Design review of a minibinder against a Tox-PL domain-containing protein

The target was a Tox-PL domain-containing protein from Pseudomonadota.

Target sequence: MTAGSIRAINVGGGTKNCINCSIATDATLAGHRASALLGGPCRIDVLEKFFGAQFGEPGAISKVIEVLTSAGPGARGIVFGMRGSGVGHVFNAVNQKGVVRFLDGQTGYAAVLDGYIHFRFLRTS

Starting binder, 92 residues: LKEFKDIDLKNPKYRTELFLHLLSLQYVLDEVDEDDPKKFRKKAKKLEKDIEKGYPKSKVAKKFLKYLKKKKNKKEGKKLFASIEEKLFSAQ

This is the structural model for those sequences.
């Protein structure tokens, strides 16, 4: 999936719907084209309930890269980036042909990894 | 919101779509969860404008907000949301 493919995720331009965007992005990566709808801040446990998986322990982004590299092409998940203020952000990670890419469906671009104190990761595939 | 009653939740596309709608309904509930009538009307008016400008095709959220604008429907709206949520996760 290219950056152009995720530009259609957040068609409504919402600024508080990153969880909605991450679900739509994951579905699109799975071959089920989806777009984000209206949404606001949510607890990340809604993602755990939806995907039937749990976010791992806080860690560095290198651990996410290591996990997805080891899992091979097509492996993907959702990253929860935590900030010192307590306001976090979720975005997607996928192993595309041996390269781990981070995708932010809310912005339509590659995810910005700077500014987070640590990350938690939930496997969706 | 009766349109969600017969969705095939084994289909990943439809399950995803239902969940995205559910999150939108949750946001509507959270944004208008206000006991003061003046504050409620202000929040509802702002939310209605946000839906129309950013999500004109999100008819489900618009209908749900309209339903919740009547005070007597607030409790029933929460029950409706809970029934949809139960349906989504009972099919896992």
């Amino acid at each position: 999936m290219t950056a152009g493919s995720i530009r259609a995720i957040n068609v409504g331009g919402g600024t508080k719907n990153c969880i909605n965007c991450s679900i739509a992005t994951d579905a699109t990566l799975a071959g089920h084209r989806a777009s984000a709808l209206l949404g606001g801040p949510c607890r990340i446990d809604v993602l755990e309930k939806f995907f039937g998986a749990q976010f791992g322990e806080p860690g560095a982004i290198s651990k996410v890269i290591e996990v997805l590299t080891s899992a091979g092409p097509g492996a993907r998940g959702i990253v929860f980036g935590m900030r010192g203020s307590g306001v976090g952000h979720v975005f997607n990670a996928v192993n595309q042909k041996g390269v781990v890419r981070f995708l932010d469906g809310q912005t339509g671009y590659a995810a910005v990894l700077d500014g987070y104190i640590h990350f938690r990761f939930l496997r969706t595939s | 919101l009766k349109e969600f009653k017969d969705i095939d939740l084994k289909n990943p596309k439809y399950r995803t779509e239902l969940f995205l709608h559910l999150l939108s309904l949750q946001y509507v509930l959270d944004e208008v969860d206000e006991d003061d009538p003046k504050k409620f009307r202000k929040k509802a008016k702002k939310l209605e404008k946000d839906i129309e400008k950013g999500y004109p095709k999100s008819k489900v959220a618009k209908k749900f907000l309209k339903y919740l604008k009547k005070k007597k429907n607030k409790k029933e709206g929460k029950k409706l949301f809970a029934s949809i949520e139960e349906k989504l996760f009972s099919a896992q």

All structures and binding effects described here were predicted by computation rather than measured.

The first step was Tyr55Asn, in a binder loop. The tyrosine lay against the target's Gly12, Leu37 and Leu38 and formed hydrogen bonds to Asn17 and the backbone of Gly14. Versus the parent, here the starting design, Tyr55Asn was predicted to bind far worse, and it was dropped. The variant could not be placed reliably on the target, so its contacts were unknown. Asparagine can form hydrogen bonds, but it probably lacked the reach and nonpolar surface to stand in for the ring.

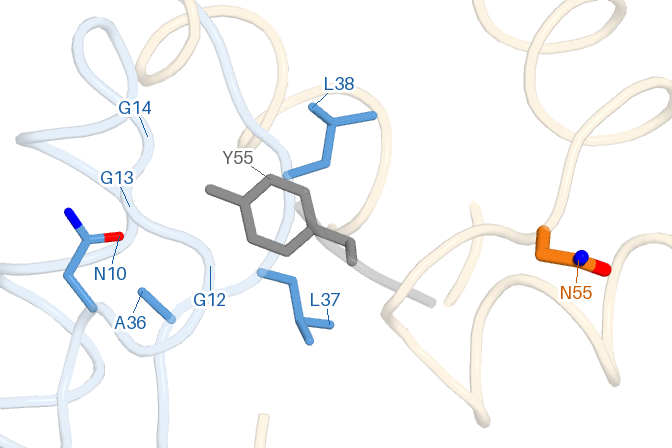
Tyr55Asn overlaid on the parent's pose near target Gly12, Gly14, Leu37 and Leu38, with the old side chain gray, the new one orange and target residues blue. Here and below, any dashes link polar atoms that lie close in one sampled model; the text goes by what most predictions agree on, which may be fewer bonds.

Arg15Gln came next, in the binder's first helix. The arginine rested against target Phe50 and formed a hydrogen bond to its backbone. In comparison to the parent, the binder carrying Arg15Gln showed a large loss of predicted affinity, with no dependable binding arrangement. Glutamine is shorter and uncharged, and it may have been unable to reach the backbone while also covering the ring.

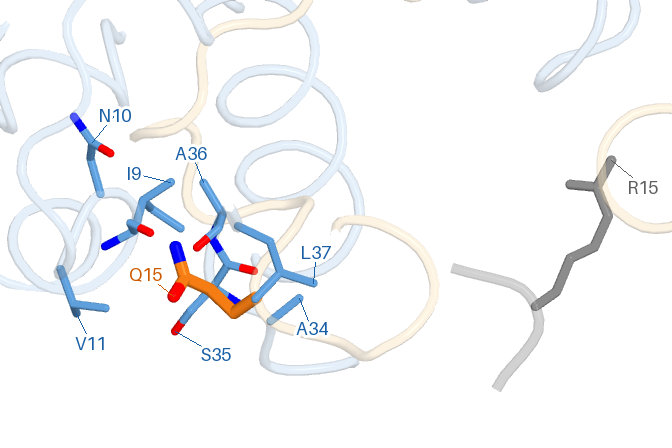
Arg15Gln overlaid on the parent's pose, with target Val11, Ala34, Ser35 and Leu37 among the residues drawn.

Leu20Lys changed a residue in the same helix that sat against the target's Asn20, Ile23 and Leu37. Relative to the parent, the replacement seemed to strongly disfavor complex formation in the model, and the binder's position became uncertain. A likely reason was the cost of bringing a charged amine into a largely nonpolar patch, where it would have to shed water.

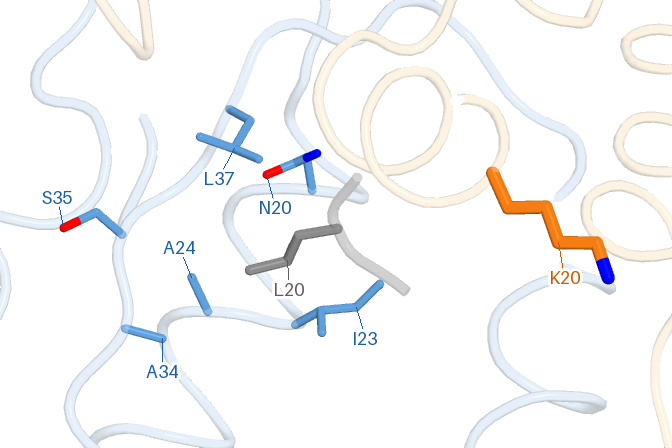
Leu20Lys overlaid on the parent's pose beside target Asn20, Ile23 and Leu37.

Arg15Phe put an aromatic ring in place of the arginine that met both the side chain and the backbone of target Phe50. Taken on its own, it appeared to disfavor binding heavily, and the prediction gave no trustworthy complex. Two phenyl rings can pack well together, but phenylalanine has no side-chain hydrogen-bond donor, which suggested that nonpolar contact alone was insufficient here.

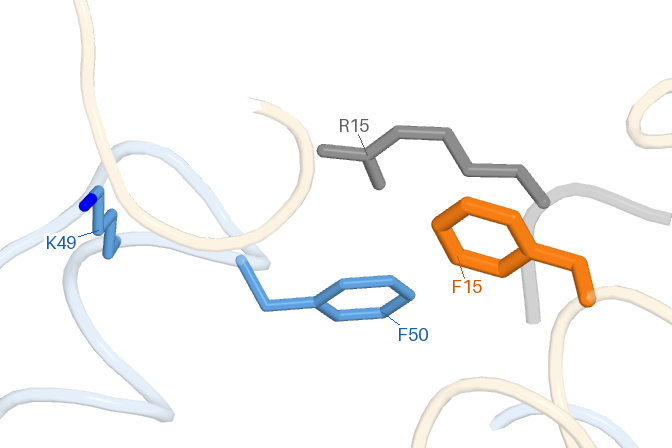
Arg15Phe overlaid on the parent's pose next to target Lys49 and Phe50.

Tyr27Phe removed the hydroxyl from a first-helix tyrosine that lay along the target loop of Leu38, Gly39 and Gly40. Versus the parent, the variant was computed to bind far worse, and its placement was unreliable. The contacts did not explain so large an effect, since the tyrosine had shown no hydrogen bond to the target. The hydroxyl may have contributed to the fit or suited a partly water-exposed position.

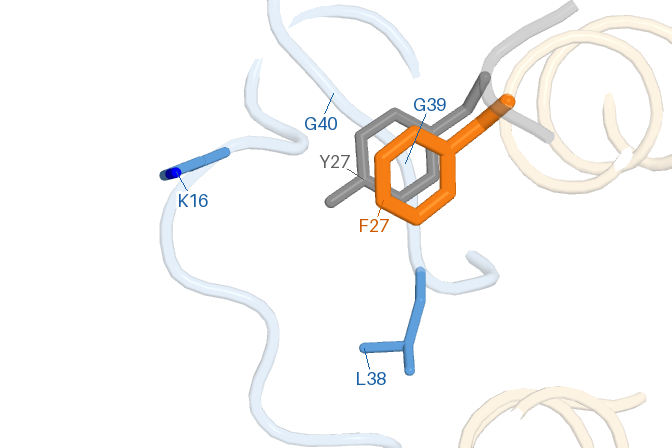
Tyr27Phe with target Lys16, Leu38, Gly39 and Gly40.

Tyr27Ile exchanged the same ring, with its contacts to target Leu38, Gly39 and Gly40, for a branched aliphatic side chain. In comparison to the parent, this binder showed a steep loss of predicted affinity and no well-defined position on the target. Glycines leave the backbone exposed, and a flat ring may cover it better than isoleucine can. Shape could not be the whole explanation, however, given the result with phenylalanine.

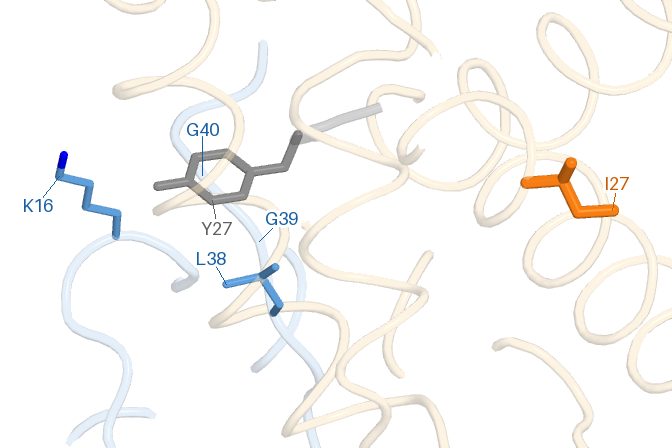
Tyr27Ile overlaid on the parent's pose along target Leu38, Gly39 and Gly40.

The next step, Arg15Ile, returned to the binder arginine that was hydrogen-bonded to the backbone of target Phe50. Relative to the parent, it seemed to strongly disfavor the modelled complex, leaving no contacts that could be trusted. Isoleucine is short and nonpolar, so it presumably supplied neither the reach nor the hydrogen bond.

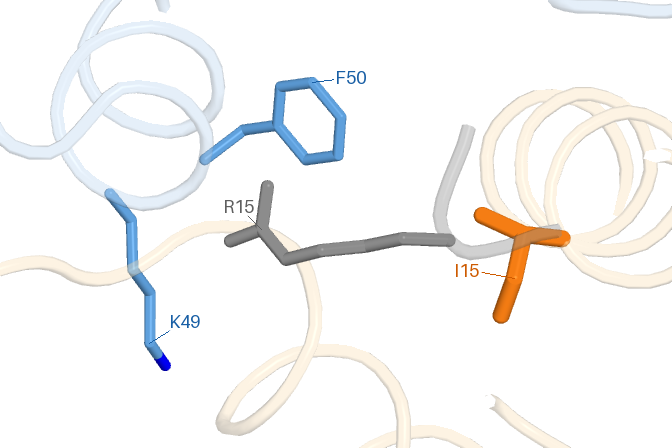
Arg15Ile overlaid on the parent's pose near target Lys49 and Phe50.

Leu20Phe enlarged the binder side chain that touched target Asn20, Ile23 and Leu37 while keeping it hydrophobic. Taken on its own, the replacement appeared highly unfavorable for predicted binding, and the complex was poorly defined. Because no charge was introduced, this result pointed to shape: a rigid ring may not have fitted the space that leucine occupied.

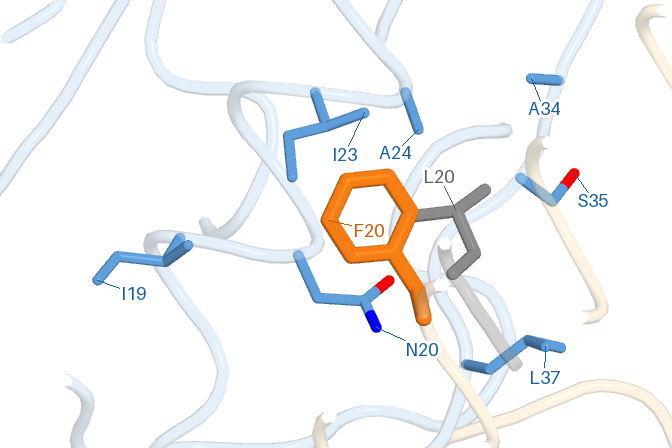
Leu20Phe overlaid on the parent's pose among target Ile19, Asn20, Ile23, Ala24 and Leu37.

Leu20Tyr placed a ring with a polar tip at that position, where leucine met the target's Asn20, Ile23 and Leu37. Versus the parent, it was expected to bind far worse, again without a credible docked structure. The hydroxyl evidently did not compensate for the added bulk. Together, the lysine and aromatic variants suggested that this site needed a compact nonpolar residue.

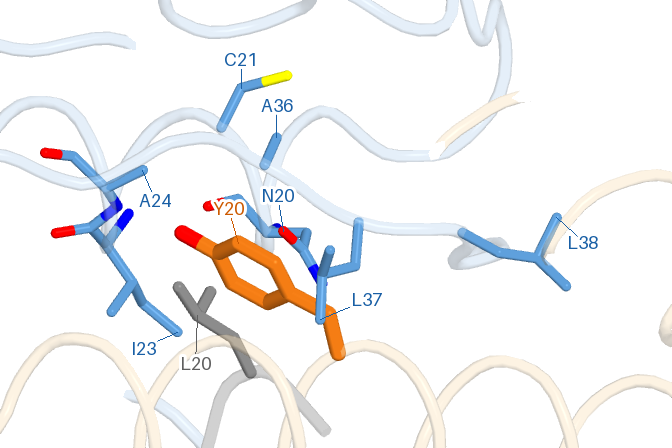
Leu20Tyr overlaid on the parent's pose near target Asn20, Ile23, Ala24 and Leu37.

Arg15Glu reversed the charge of the binder residue that engaged target Phe50 and its backbone. In comparison to the parent, the variant showed a large drop in computed affinity, and its binding mode was unresolved. Phe50 lies in a target helix, and a free backbone carbonyl there would welcome arginine's donors but repel a carboxylate. That was a plausible reading, and the nearby target Lys49 did not appear to rescue the negative charge.

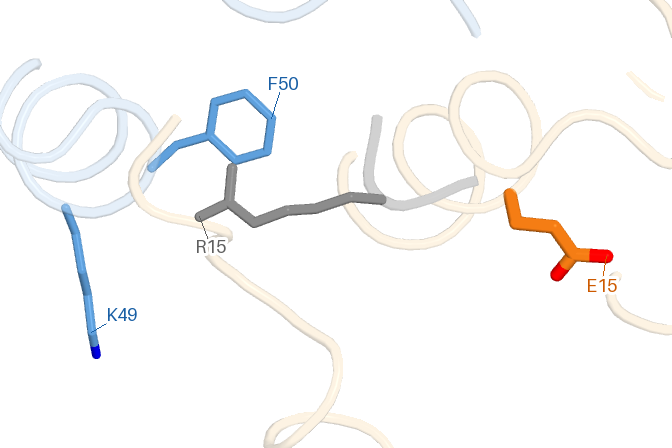
Arg15Glu overlaid on the parent's pose beside target Lys49 and Phe50.

Phe19Met changed a first-helix residue whose ring lay against the target's Ile23, Val46 and Phe50. Relative to the parent, Phe19Met seemed to favor complex formation in the prediction, and this variant became the new parent. Methionine kept the contacts with Ile23 and Phe50 but no longer touched Val46, while binder Phe89, in the fourth helix, gained a contact with target Phe50. A slimmer, flexible side chain may have let the surfaces settle together more comfortably while keeping the patch nonpolar.

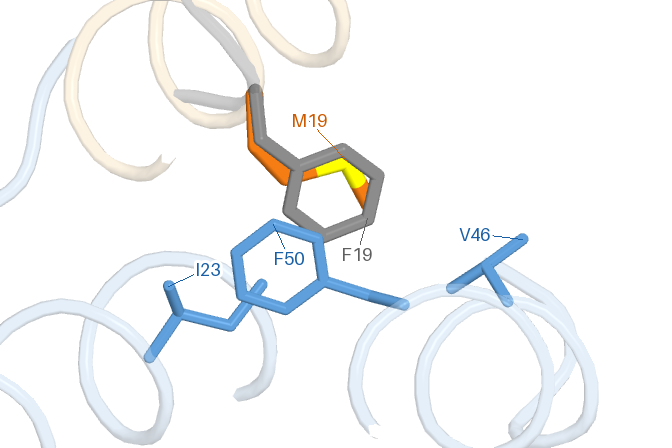
Phe19Met with target Ile23, Val46 and Phe50.

Tyr55Phe was made on the Met19 parent, in which the binder's loop tyrosine touched target Gly12 and Leu38 and no longer showed its original hydrogen bonds. Taken on its own, the replacement appeared roughly neutral for predicted binding, and it was not carried forward. Phenylalanine lay against target Gly12, Gly14, Leu37 and Leu38, a wider footprint that brought no clear gain. Considered alongside Tyr55Asn, this suggested that the ring mattered more than the hydroxyl, although the two replacements had different parents.

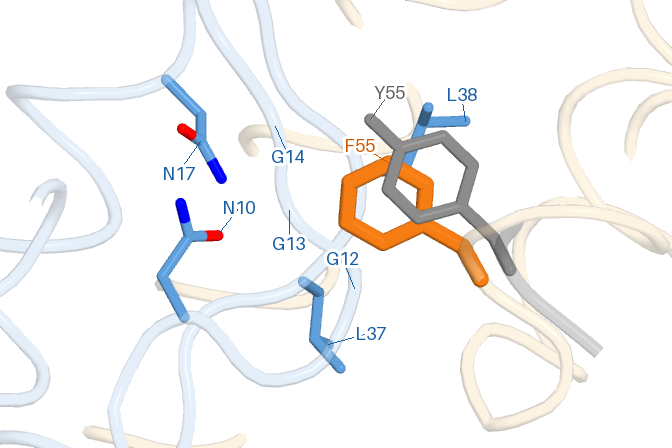
Tyr55Phe with target Gly12, Gly14, Asn17, Leu37 and Leu38.

Arg15Ile was then tried in the Met19 background, where the arginine still touched target Phe50 and bonded to its backbone. Versus this parent, the variant was predicted to bind far worse and could not be positioned with any certainty. The change at binder position 19 had apparently not relieved the need for a long hydrogen-bond donor one helical turn away.

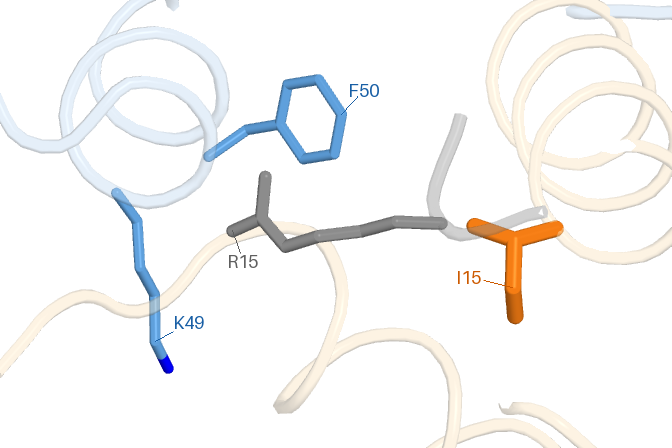
Arg15Ile overlaid on the Met19 parent's pose near target Lys49 and Phe50.

Ser24Arg replaced a small residue of the binder's first helix that formed a hydrogen bond to the backbone of target Leu38. In comparison to the parent, the binder carrying it showed a severe loss of modelled affinity, with no reliable complex to inspect. Arginine is a good donor, but its polar group sits much farther from the helix. It probably could not reproduce such a short-range bond, and it may also have crowded the target loop.

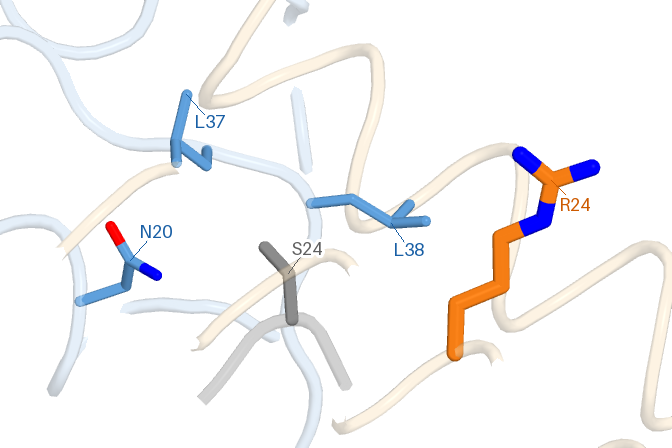
Ser24Arg overlaid on the parent's pose by target Asn20, Leu37 and Leu38.

Ser24Ala kept that position small but removed the hydroxyl from the serine bonded to the backbone of target Leu38. Relative to the parent, it seemed to strongly disfavor complex formation, and the predicted placement was doubtful. Alanine suits a helix and adds no bulk, so the lost hydrogen bond was the likeliest cause. Both replacements were consistent with a need for a polar group held close to the binder's backbone.

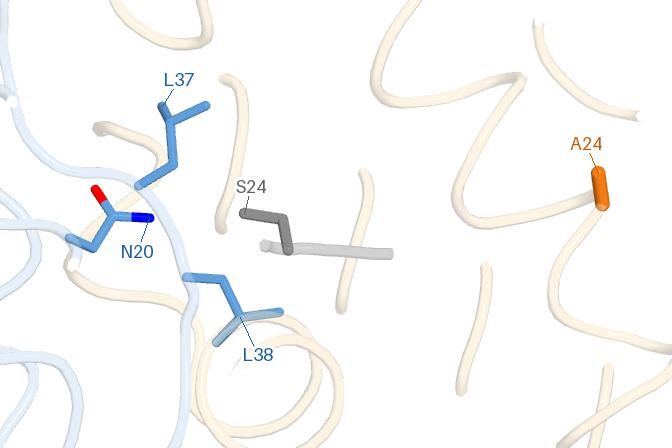
Ser24Ala overlaid on the parent's pose by target Asn20, Leu37 and Leu38.

Gly54His added a side chain in the binder's second helix, where the glycine only grazed target Gly12. Taken on its own, it appeared to favor predicted binding by a wide margin, and the variant became the parent. Histidine lay against target Val11 and Leu37, and the interface shifted around it. Binder Asp50 gained a contact with target Leu37, and binder Tyr55 formed a hydrogen bond to the backbone of target Ser35. Meanwhile, binder Met19 lost touch with target Ile23, and binder Leu20 and His21 with target Leu37. The ring probably covered nonpolar surface that glycine could not reach, though the rearrangement may also have contributed.

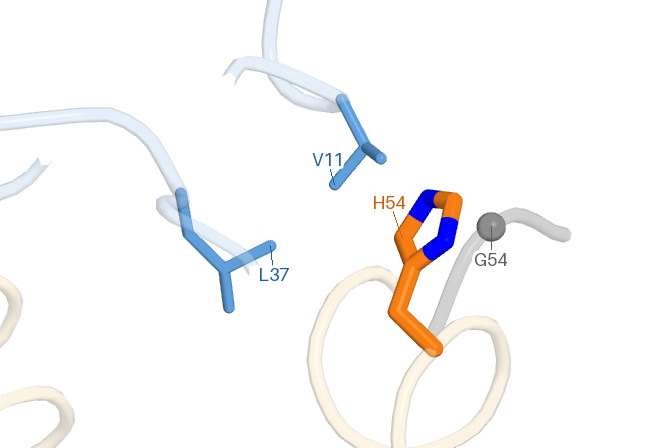
Gly54His with target Val11 and Leu37, the earlier binder overlaid on the new pose.

Pro12Glu altered a residue early in the binder's first helix that rested against target His32. Versus the parent, it was predicted to bind about equally well, and it was not retained. Glutamate made only a marginal contact with His32. Loosening this contact at no evident cost suggested that it contributed little.

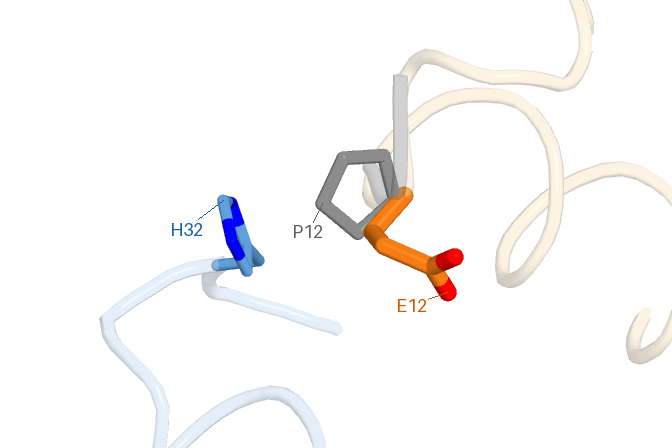
Pro12Glu beside target His32.

The best design overall was Phe19Met + Gly54His. It was predicted to bind far better than the starting binder, and its modelled interface was well defined.

Final sequence: LKEFKDIDLKNPKYRTELMLHLLSLQYVLDEVDEDDPKKFRKKAKKLEKDIEKHYPKSKVAKKFLKYLKKKKNKKEGKKLFASIEEKLFSAQ

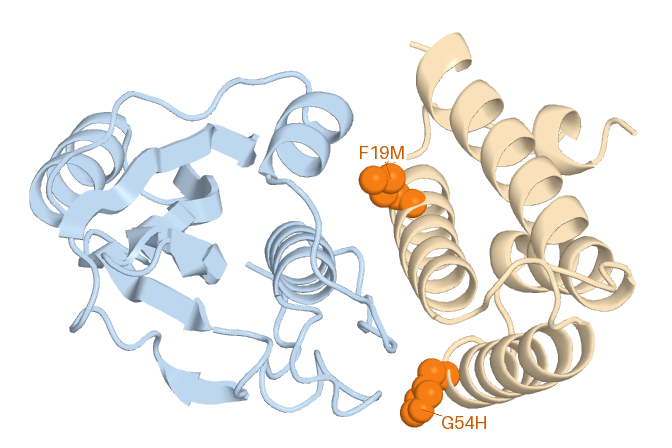
The whole final complex, with the target pale blue, the binder pale orange and the side chains that differ from the start as orange spheres.

Across these steps, the predictions favored a binder that combined closely fitted nonpolar contacts with hydrogen bonds to the target's backbone. The first helix carried much of the interface. It needed the long donor Arg15 at target Phe50, the compact Leu20 against target Asn20, Ile23 and Ala24, the small hydroxyl of Ser24 at the backbone of target Leu38, and Tyr27 along target Leu38, Gly39 and Gly40. Flexible methionine was preferred to phenylalanine at binder position 19, beside target Phe50. The largest predicted gain came from histidine at binder position 54, covering target Val11 and Leu37. Position 55 seemed to need an aromatic ring, and its hydroxyl was dispensable before His54 was introduced, though this was not retested once Tyr55 bonded to target Ser35. Position 12 accepted either proline or glutamate.

The predictions argued against shortening the side chain or removing the donor at binder position 15, placing lysine or an aromatic ring at 20, enlarging Ser24 or removing its hydroxyl, substituting a purely nonpolar residue for Tyr27, and using a small polar residue at 55. They favored keeping those anchors and adding contact where the binder had left the target's nonpolar surface uncovered.